The target was a bacterial mRNA interferase: MHIKRGHLYIVDFNPRVRTKPGKLRPALVVQSNLVNEAGYPSTIVIPTTSKLIDDPGILRYRLPKGTGALDCDSDLLLGQLIAVANESFSKELGALPESAIEEIERRIKTILSL

The starting binder was a nanobody, numbered sequentially: QVQLVESGGGLVQAGGSLRLSCTASGRTSNIVAVAWFRQAPGKERDRVSAIFWSDGTTWYHDSVKGRFTISRDNAKNTVYLQMNSLKPEDTAVYYCAAFTEVAGRPEEYDKYWGQGTQVTVSS

The two are predicted to dock like this:
């Protein structure tokens, strides 16, 4: 599977048992394609949730149904960047629009004080 | 710019060993990783192994795990691929690639290729 920055994937966030799935959620890859294409064995992602809240401020970014092939409205949890093993990736969903990536990056810079 | 020169290819009997070298020159301070790729005739170029400069993390394709070892010599700007227990299906042109960061542009990177070295494994 080719892991690409700016794309959503189904990721297993708790893969303790090989015979059953852990916690499968769509996640956005934010790791540089320099690192991805060189084959680094882990990838930095931002998970999503379908448990939406109103007026979440900077810590969430709304992805409407259909964005990146999502099947429901979701929020990116911008405060929850996490590195996952590449073995935890199961399916590519799709790319986010460039305008969404730009705003997500702006918020991440603020959250990380960059 | 980064220039890469591969060496160490050749003809070897199945079960034998070869050691490939990839020497980097030019602006090498921006190298993040070096990877070995291989391409058999009529096939796409596939990543075989990689080593990351800063933390020494290595990666191996499943088809070569346990047989191939990637390593580096920082003083010589050289990456090695030790290939043991070679099989006829390992026959390919082997290329090294350097992945470099672009200063001030974290979303951009450069990839530099060597000219390749032929490895032929006879049965």
């Amino acid at each position: 599977m080719h892991i690409k920055r700016g794309h959503l994937y189904i990721v297993d966030f708790n893969p303790r048992v090989r015979t059953k799935p852990g916690k499968l959620r769509p996640a956005l890859v934010v790791q540089s394609n320099l690192v991805n294409e060189a084959g680094y064995p882990s990838t930095i992602v931002i998970p999503t949730t379908s448990k939406l809240i109103d007026d979440p401020g900077i810590l969430r970014y709304r992805l409407p149904k259909g964005t990146g092939a999502l099947d429901c409205d979701s929020d990116l949890l911008l405060g929850q960047l996490i590195a996952v093993a590449n073995e935890s990736f199961s399916k590519e969903l799709g790319a986010l629009p460039e305008s969404a990536i730009e705003e997500i990056e702006r918020r991440i810079k603020t959250i990380l004080s960059l | 710019q980064v220039q890469l020169v591969e060496s160490g290819g050749g003809l070897v009997q199945a079960g034998g060993s070869l050691r490939l070298s990839c020497t980097a020159s030019g602006r090498t301070s921006n190298i993040v990783a070096v990877a070995w790729f291989r391409q058999a005739p009529g096939k796409e170029r596939d990543r075989v192994s990689a080593i990351f400069w800063s933390d020494g993390t290595t990666w191996y394709h499943d088809s070569v795990k346990g047989r191939f070892t990637i390593s580096r010599d920082n003083a010589k700007n050289t990456v090695y691929l030790q290939m043991n227990s070679l099989k006829p299906e390992d026959t390919a042109v082997y290329y090294c690639a350097a992945f470099t960061e672009v200063a001030g542009r974290p979303e951009e990177y450069d990839k530099y290729w060597g000219q390749g070295t032929q490895v032929t494994v006879s049965s």

All structures and outcomes here were computed, and none was tested experimentally.

## Candidate 1

With F52H, D55E and T100Y on the binder, interaction was predicted to be strongly disfavoured. In CDR2, F52 had rested against target A38, G39 and Y40, while D55 hydrogen-bonded to Y40. CDR3's T100 only grazed target L34. No reliable pose emerged; a more polar ring and a longer acid may have disturbed the fit around Y40.

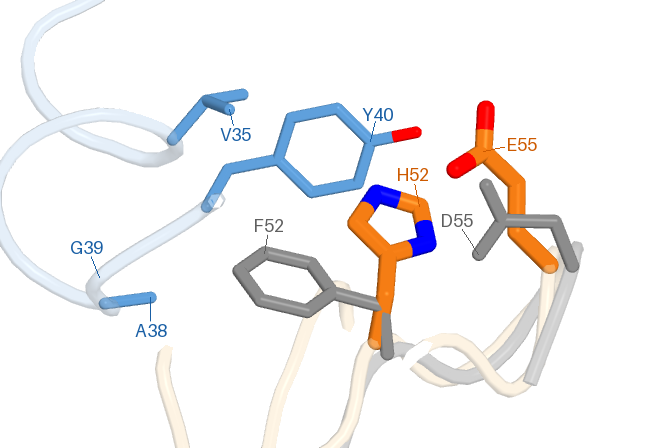
F52H and D55E overlaid on the earlier pose near target A38–Y40, with old side chains gray, new ones orange and target residues blue. These views use one predicted model apiece and draw its polar contacts as dashes; the discussion ignores those that don't recur across predictions.

## Candidate 2

After T57I, F99L and Y109F, predicted affinity was far lower, with no dependable placement. Binder T57 had lain against target Y40 and P41. In CDR3, F99 had covered target L34, E37 and A38, and Y109 had met N33 and L34 while hydrogen-bonding to E37. Losing one ring and the other's hydroxyl plausibly weakened this patch.

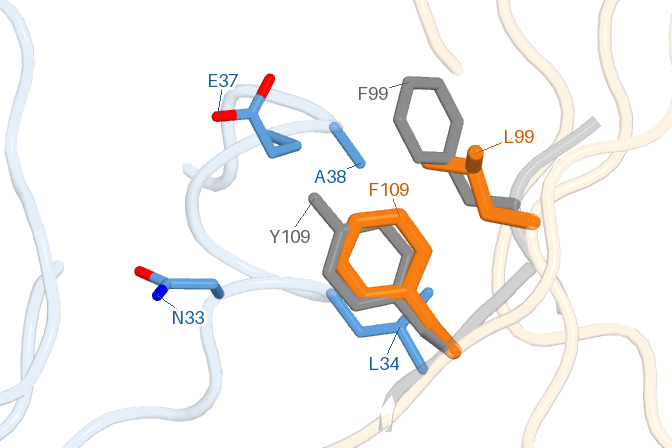
Y109F and F99L beside target N33, L34, E37 and A38.

## Candidate 3

V32T, A50R and T100I appeared to compromise predicted binding severely, leaving the pose unresolved. CDR1's V32 had made a nonpolar contact with target L34, which threonine might suit less well. CDR2's A50 had just reached target A38, where a long, charged arginine may not have fitted.

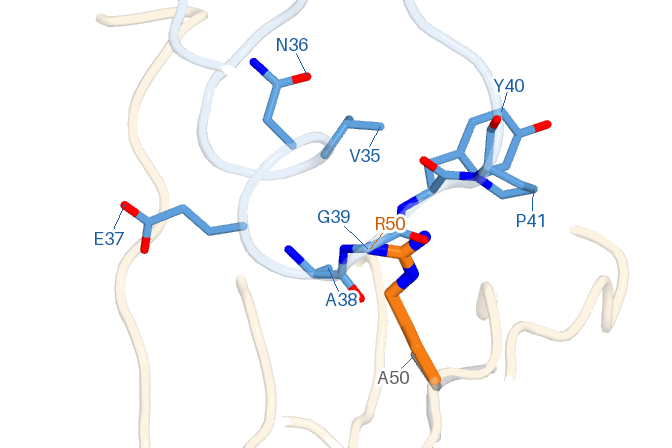
A50R overlaid on the earlier pose near target V35–P41.

## Candidate 4

With A50V and P106I, the modelled interface was about as good as that of the best design so far, which was retained. Binder V50 brushed target G39 as well as A38, and CDR3's I106 newly grazed target S32. Meanwhile, target E37 lost its hydrogen bond from binder Y109 and its salt bridge with binder K111. Small gains may have offset those losses.

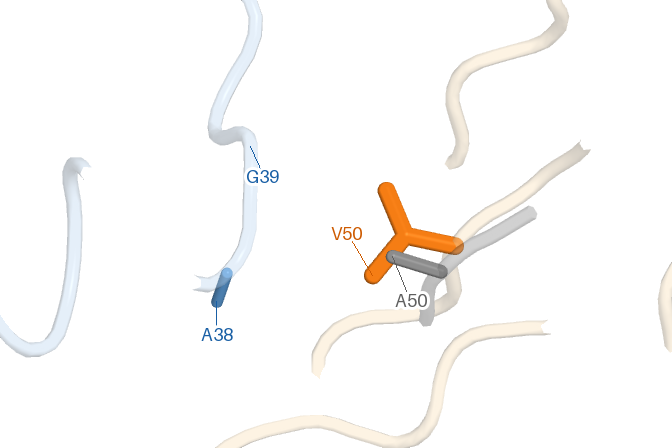
A50V beside target A38 and G39.

## Candidate 5

For the variant carrying D55S, T100I and Y109W, computed affinity decreased sharply, and the docking became uncertain. Serine may have been too short to preserve binder D55's bond to target Y40, while tryptophan replaced the hydroxyl-bearing ring near target E37 with a bulkier one.

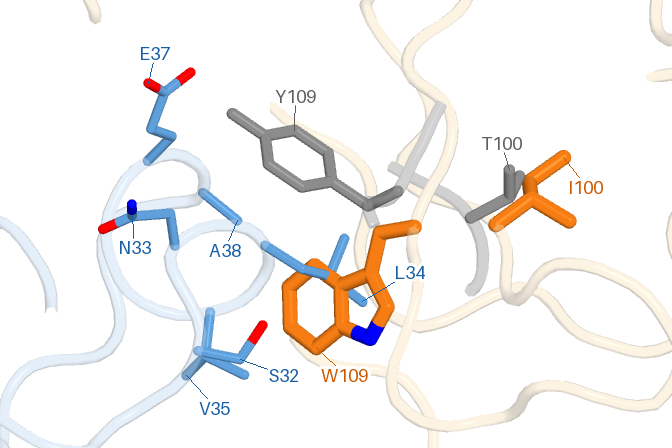
Y109W and T100I overlaid on the earlier pose near target L34 and E37.

## Candidate 6

The model suggested that F52I, D55N and P106G greatly hindered recognition, and it offered no trustworthy pose. Isoleucine lacks the flat face that binder F52 had laid over target A38–Y40, and asparagine lacks D55's charge. Binder P106 had no steady contact, though glycine could have loosened CDR3.

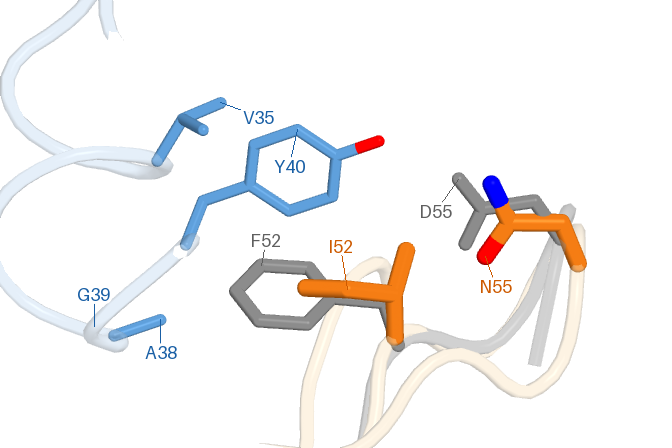
F52I and D55N overlaid on the earlier pose near target A38–Y40.

## Candidate 7

Under F52Y, D55N and Y109I, the predicted interaction was heavily disfavoured. Binder position 52 kept its ring and gained a hydroxyl, but the side chains bonding to target Y40 and E37 both changed too. Without a credible pose, these effects could not be separated.

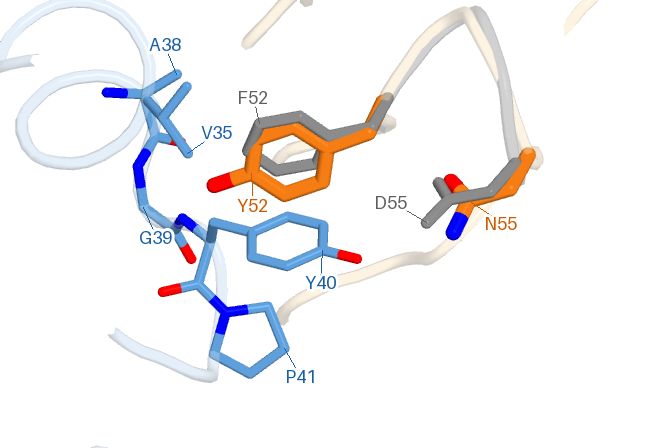
F52Y and D55N overlaid on the earlier pose near target A38–P41.

## Candidate 8

After F52G, T100S and Y109W, expected affinity was much lower, with no settled binding geometry. Glycine removed the whole side chain covering target A38–Y40, and tryptophan again changed the ring beside target N33 and L34. Either seemed likelier to matter than trimming the binder's peripheral T100.

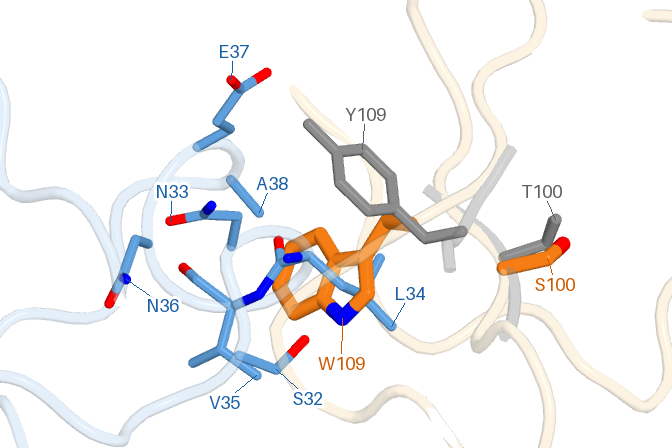
Y109W and T100S overlaid on the earlier pose near target N33, L34 and E37.

## Candidate 9

F52R and F99W appeared to damage predicted binding badly, and the binder could not be placed reliably. Both original phenylalanines had bordered target A38. Arginine brought charge to that largely nonpolar contact, while tryptophan may have crowded the neighbouring helix surface.

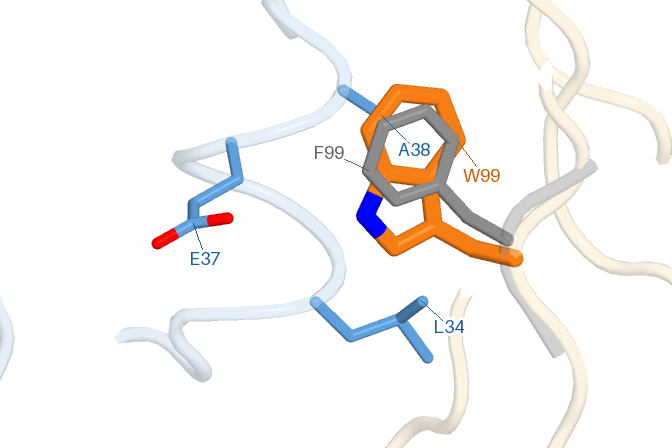
F99W overlaid on the earlier pose near target L34, E37 and A38.

## Candidate 10

With A50P and T57V, the modelled interface was better than that of the best design so far, and both edits were carried forward. Binder P50 sat against target A38 and G39, where alanine had only skimmed A38. V57 kept threonine's contacts with target Y40 and P41, swapping a hydroxyl for a methyl. Both plausibly improved nonpolar packing with little added bulk, though neither was tested alone.

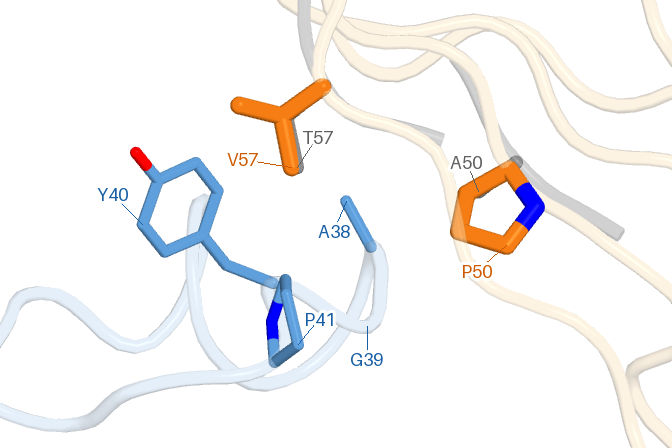
T57V and A50P beside target A38–P41.

## Candidate 11

For P50K, V57P and P106L together, computed affinity fell steeply, and no convincing pose remained. Lysine put a long, charged chain at the close contact with target A38 and G39. Proline at binder position 57 could have distorted the backbone beside target Y40 and P41. Binder P106 had only brushed target S32.

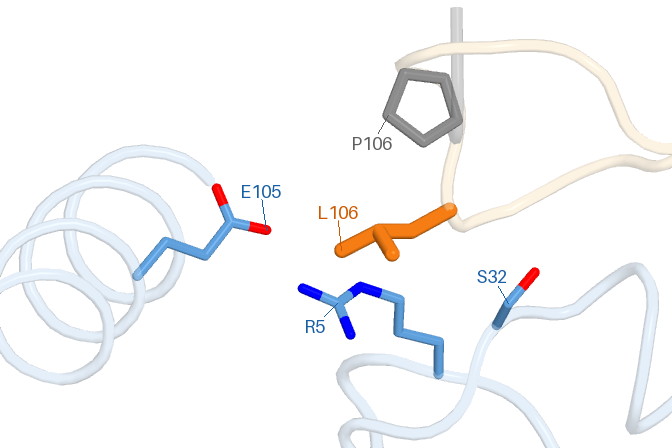
P106L overlaid on the earlier pose near target R5, S32 and E105.

## Candidate 12

The model suggested that A35V and F52W seriously impaired recognition, leaving the placement in doubt. CDR1's A35 had lightly touched target A38, which binder F52 also covered. Enlarging both may have overfilled the space around that small residue.

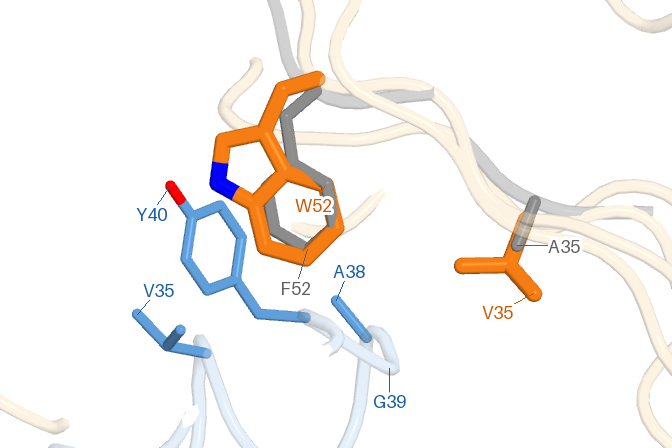
F52W and A35V overlaid on the earlier pose near target A38–Y40.

## Candidate 13

With D55F and P106N, interaction was predicted to be far less favourable, and no pose was dependable. Phenylalanine could not reproduce binder D55's hydrogen bond to target Y40. That seemed a likelier cause than altering the faint contact with target S32, although replacing proline might also have reshaped CDR3.

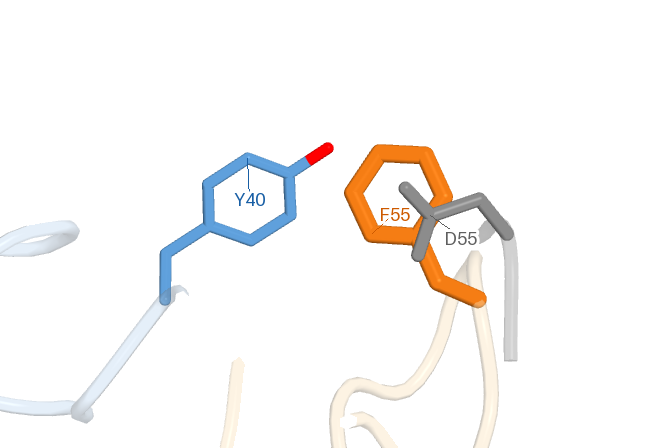
D55F beside target Y40.

## Candidate 14

After S54G, E101T and E107G, predicted affinity was higher, and all three edits were kept. Binder positions 54 and 107 had no steady target contact before or after, and 101 still only grazed target L34. The contacts did not explain the gain. Removing two negative charges from CDR3, which bound near the target's acidic E37, may have helped.

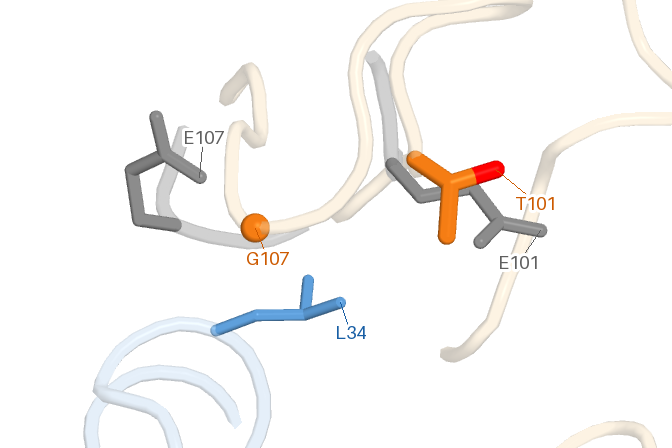
E101T and E107G with target L34.

## Candidate 15

A35Y, F99I and T101Y appeared to weaken predicted binding greatly. Binder Y35 now pressed on target A38 and Y101 on L34, while position 99 traded contact with E37 for L34. Binder W59 gained a hydrogen bond to target G39's backbone. However, the binder's framework R47 lost its packing on A38 and G39, and P50 left G39. The new bulk may have displaced better-fitting contacts.

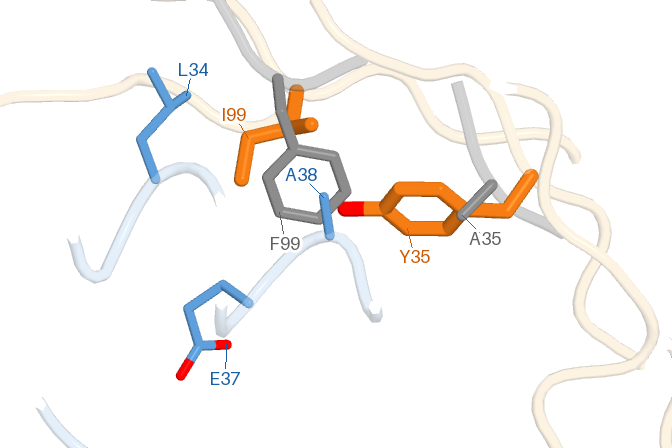
F99I and A35Y beside target L34, E37 and A38.

## Candidate 16

With F52Y, V57L and F99N, the modelled interface was far worse than that of the best design so far, and its geometry was uncertain. Two side chains beside target Y40 grew, while a small polar amide replaced the ring against target E37 and A38. Crowding, lost packing or both could have been responsible.

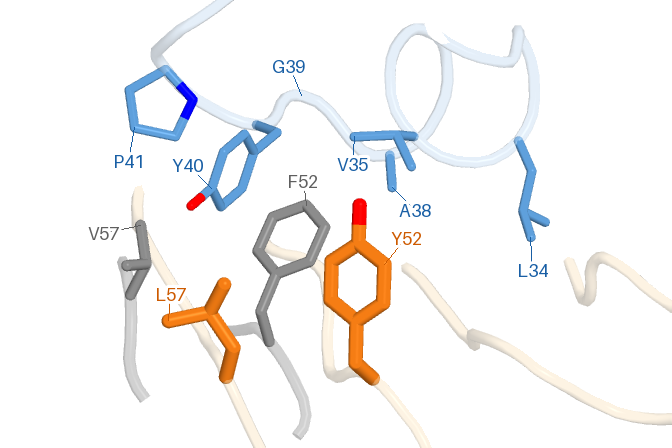
F52Y and V57L beside target A38–P41.

## Candidate 17

For the variant with W53F, T100S and E108A, computed affinity increased, and the edits were adopted. Binder positions 53 and 108 still made no steady target contact, and S100 skimmed target L34 as threonine had. Elsewhere, binder R47 gained a hydrogen bond to target N36's backbone, suggesting an indirect adjustment. T100S had also appeared in candidate 8, so its companions there probably caused that drop.

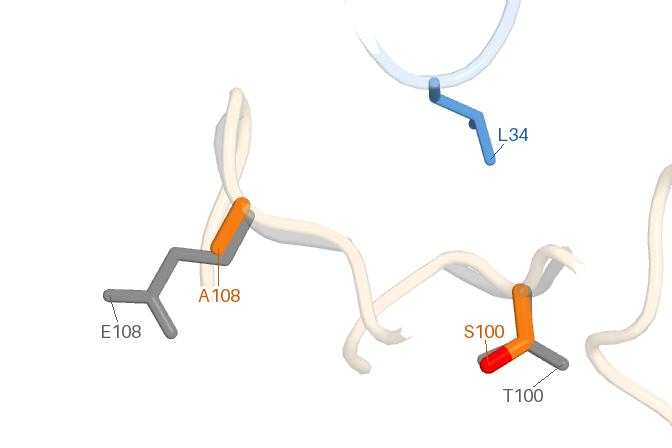
T100S and E108A with target L34.

## What the predictions favoured

Candidate 17 was the best overall, combining A50P, W53F, S54G, T57V, T100S, E101T, E107G and E108A. It was predicted to bind far better than the start, although its modelled interface was only moderately confident.

Its sequence was: QVQLVESGGGLVQAGGSLRLSCTASGRTSNIVAVAWFRQAPGKERDRVSPIFFGDGVTWYHDSVKGRFTISRDNAKNTVYLQMNSLKPEDTAVYYCAAFSTVAGRPGAYDKYWGQGTQVTVSS

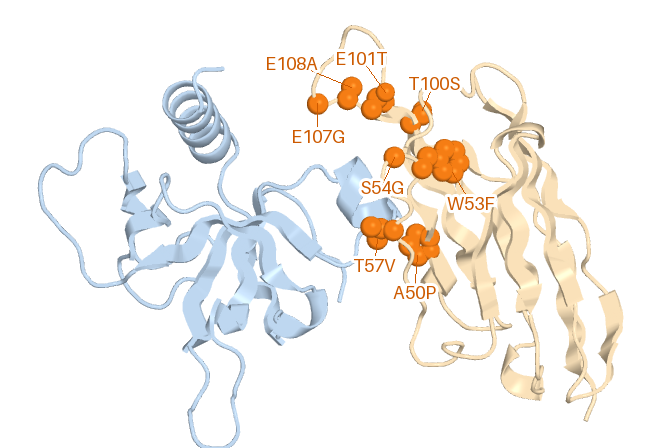
The final complex, with the target pale blue, the binder pale orange and changed side chains as orange spheres.

The predictions favoured close packing on the target's N33–A38 helix and G39–P41 loop. On the binder, that meant phenylalanine at 52 over the loop, phenylalanine at 99 and tyrosine at 109 on the helix, and compact nonpolar residues at 50 and 57, best met by proline and valine.

Polar contacts completed the site. Binder R47 hydrogen-bonded to the backbone of target N36, E37 and A38, and binder D55 to target Y40. Binder Y109 and K111 engaged target E37, although candidate 4 lost both bonds without a net penalty. Fewer acidic residues in CDR3 accompanied two of the gains.

The predictions argued against long, charged side chains at binder position 50, extra bulk at 35, and replacing F52, D55, F99 or Y109. Because edits always came in groups, these remained inferences about the individual positions.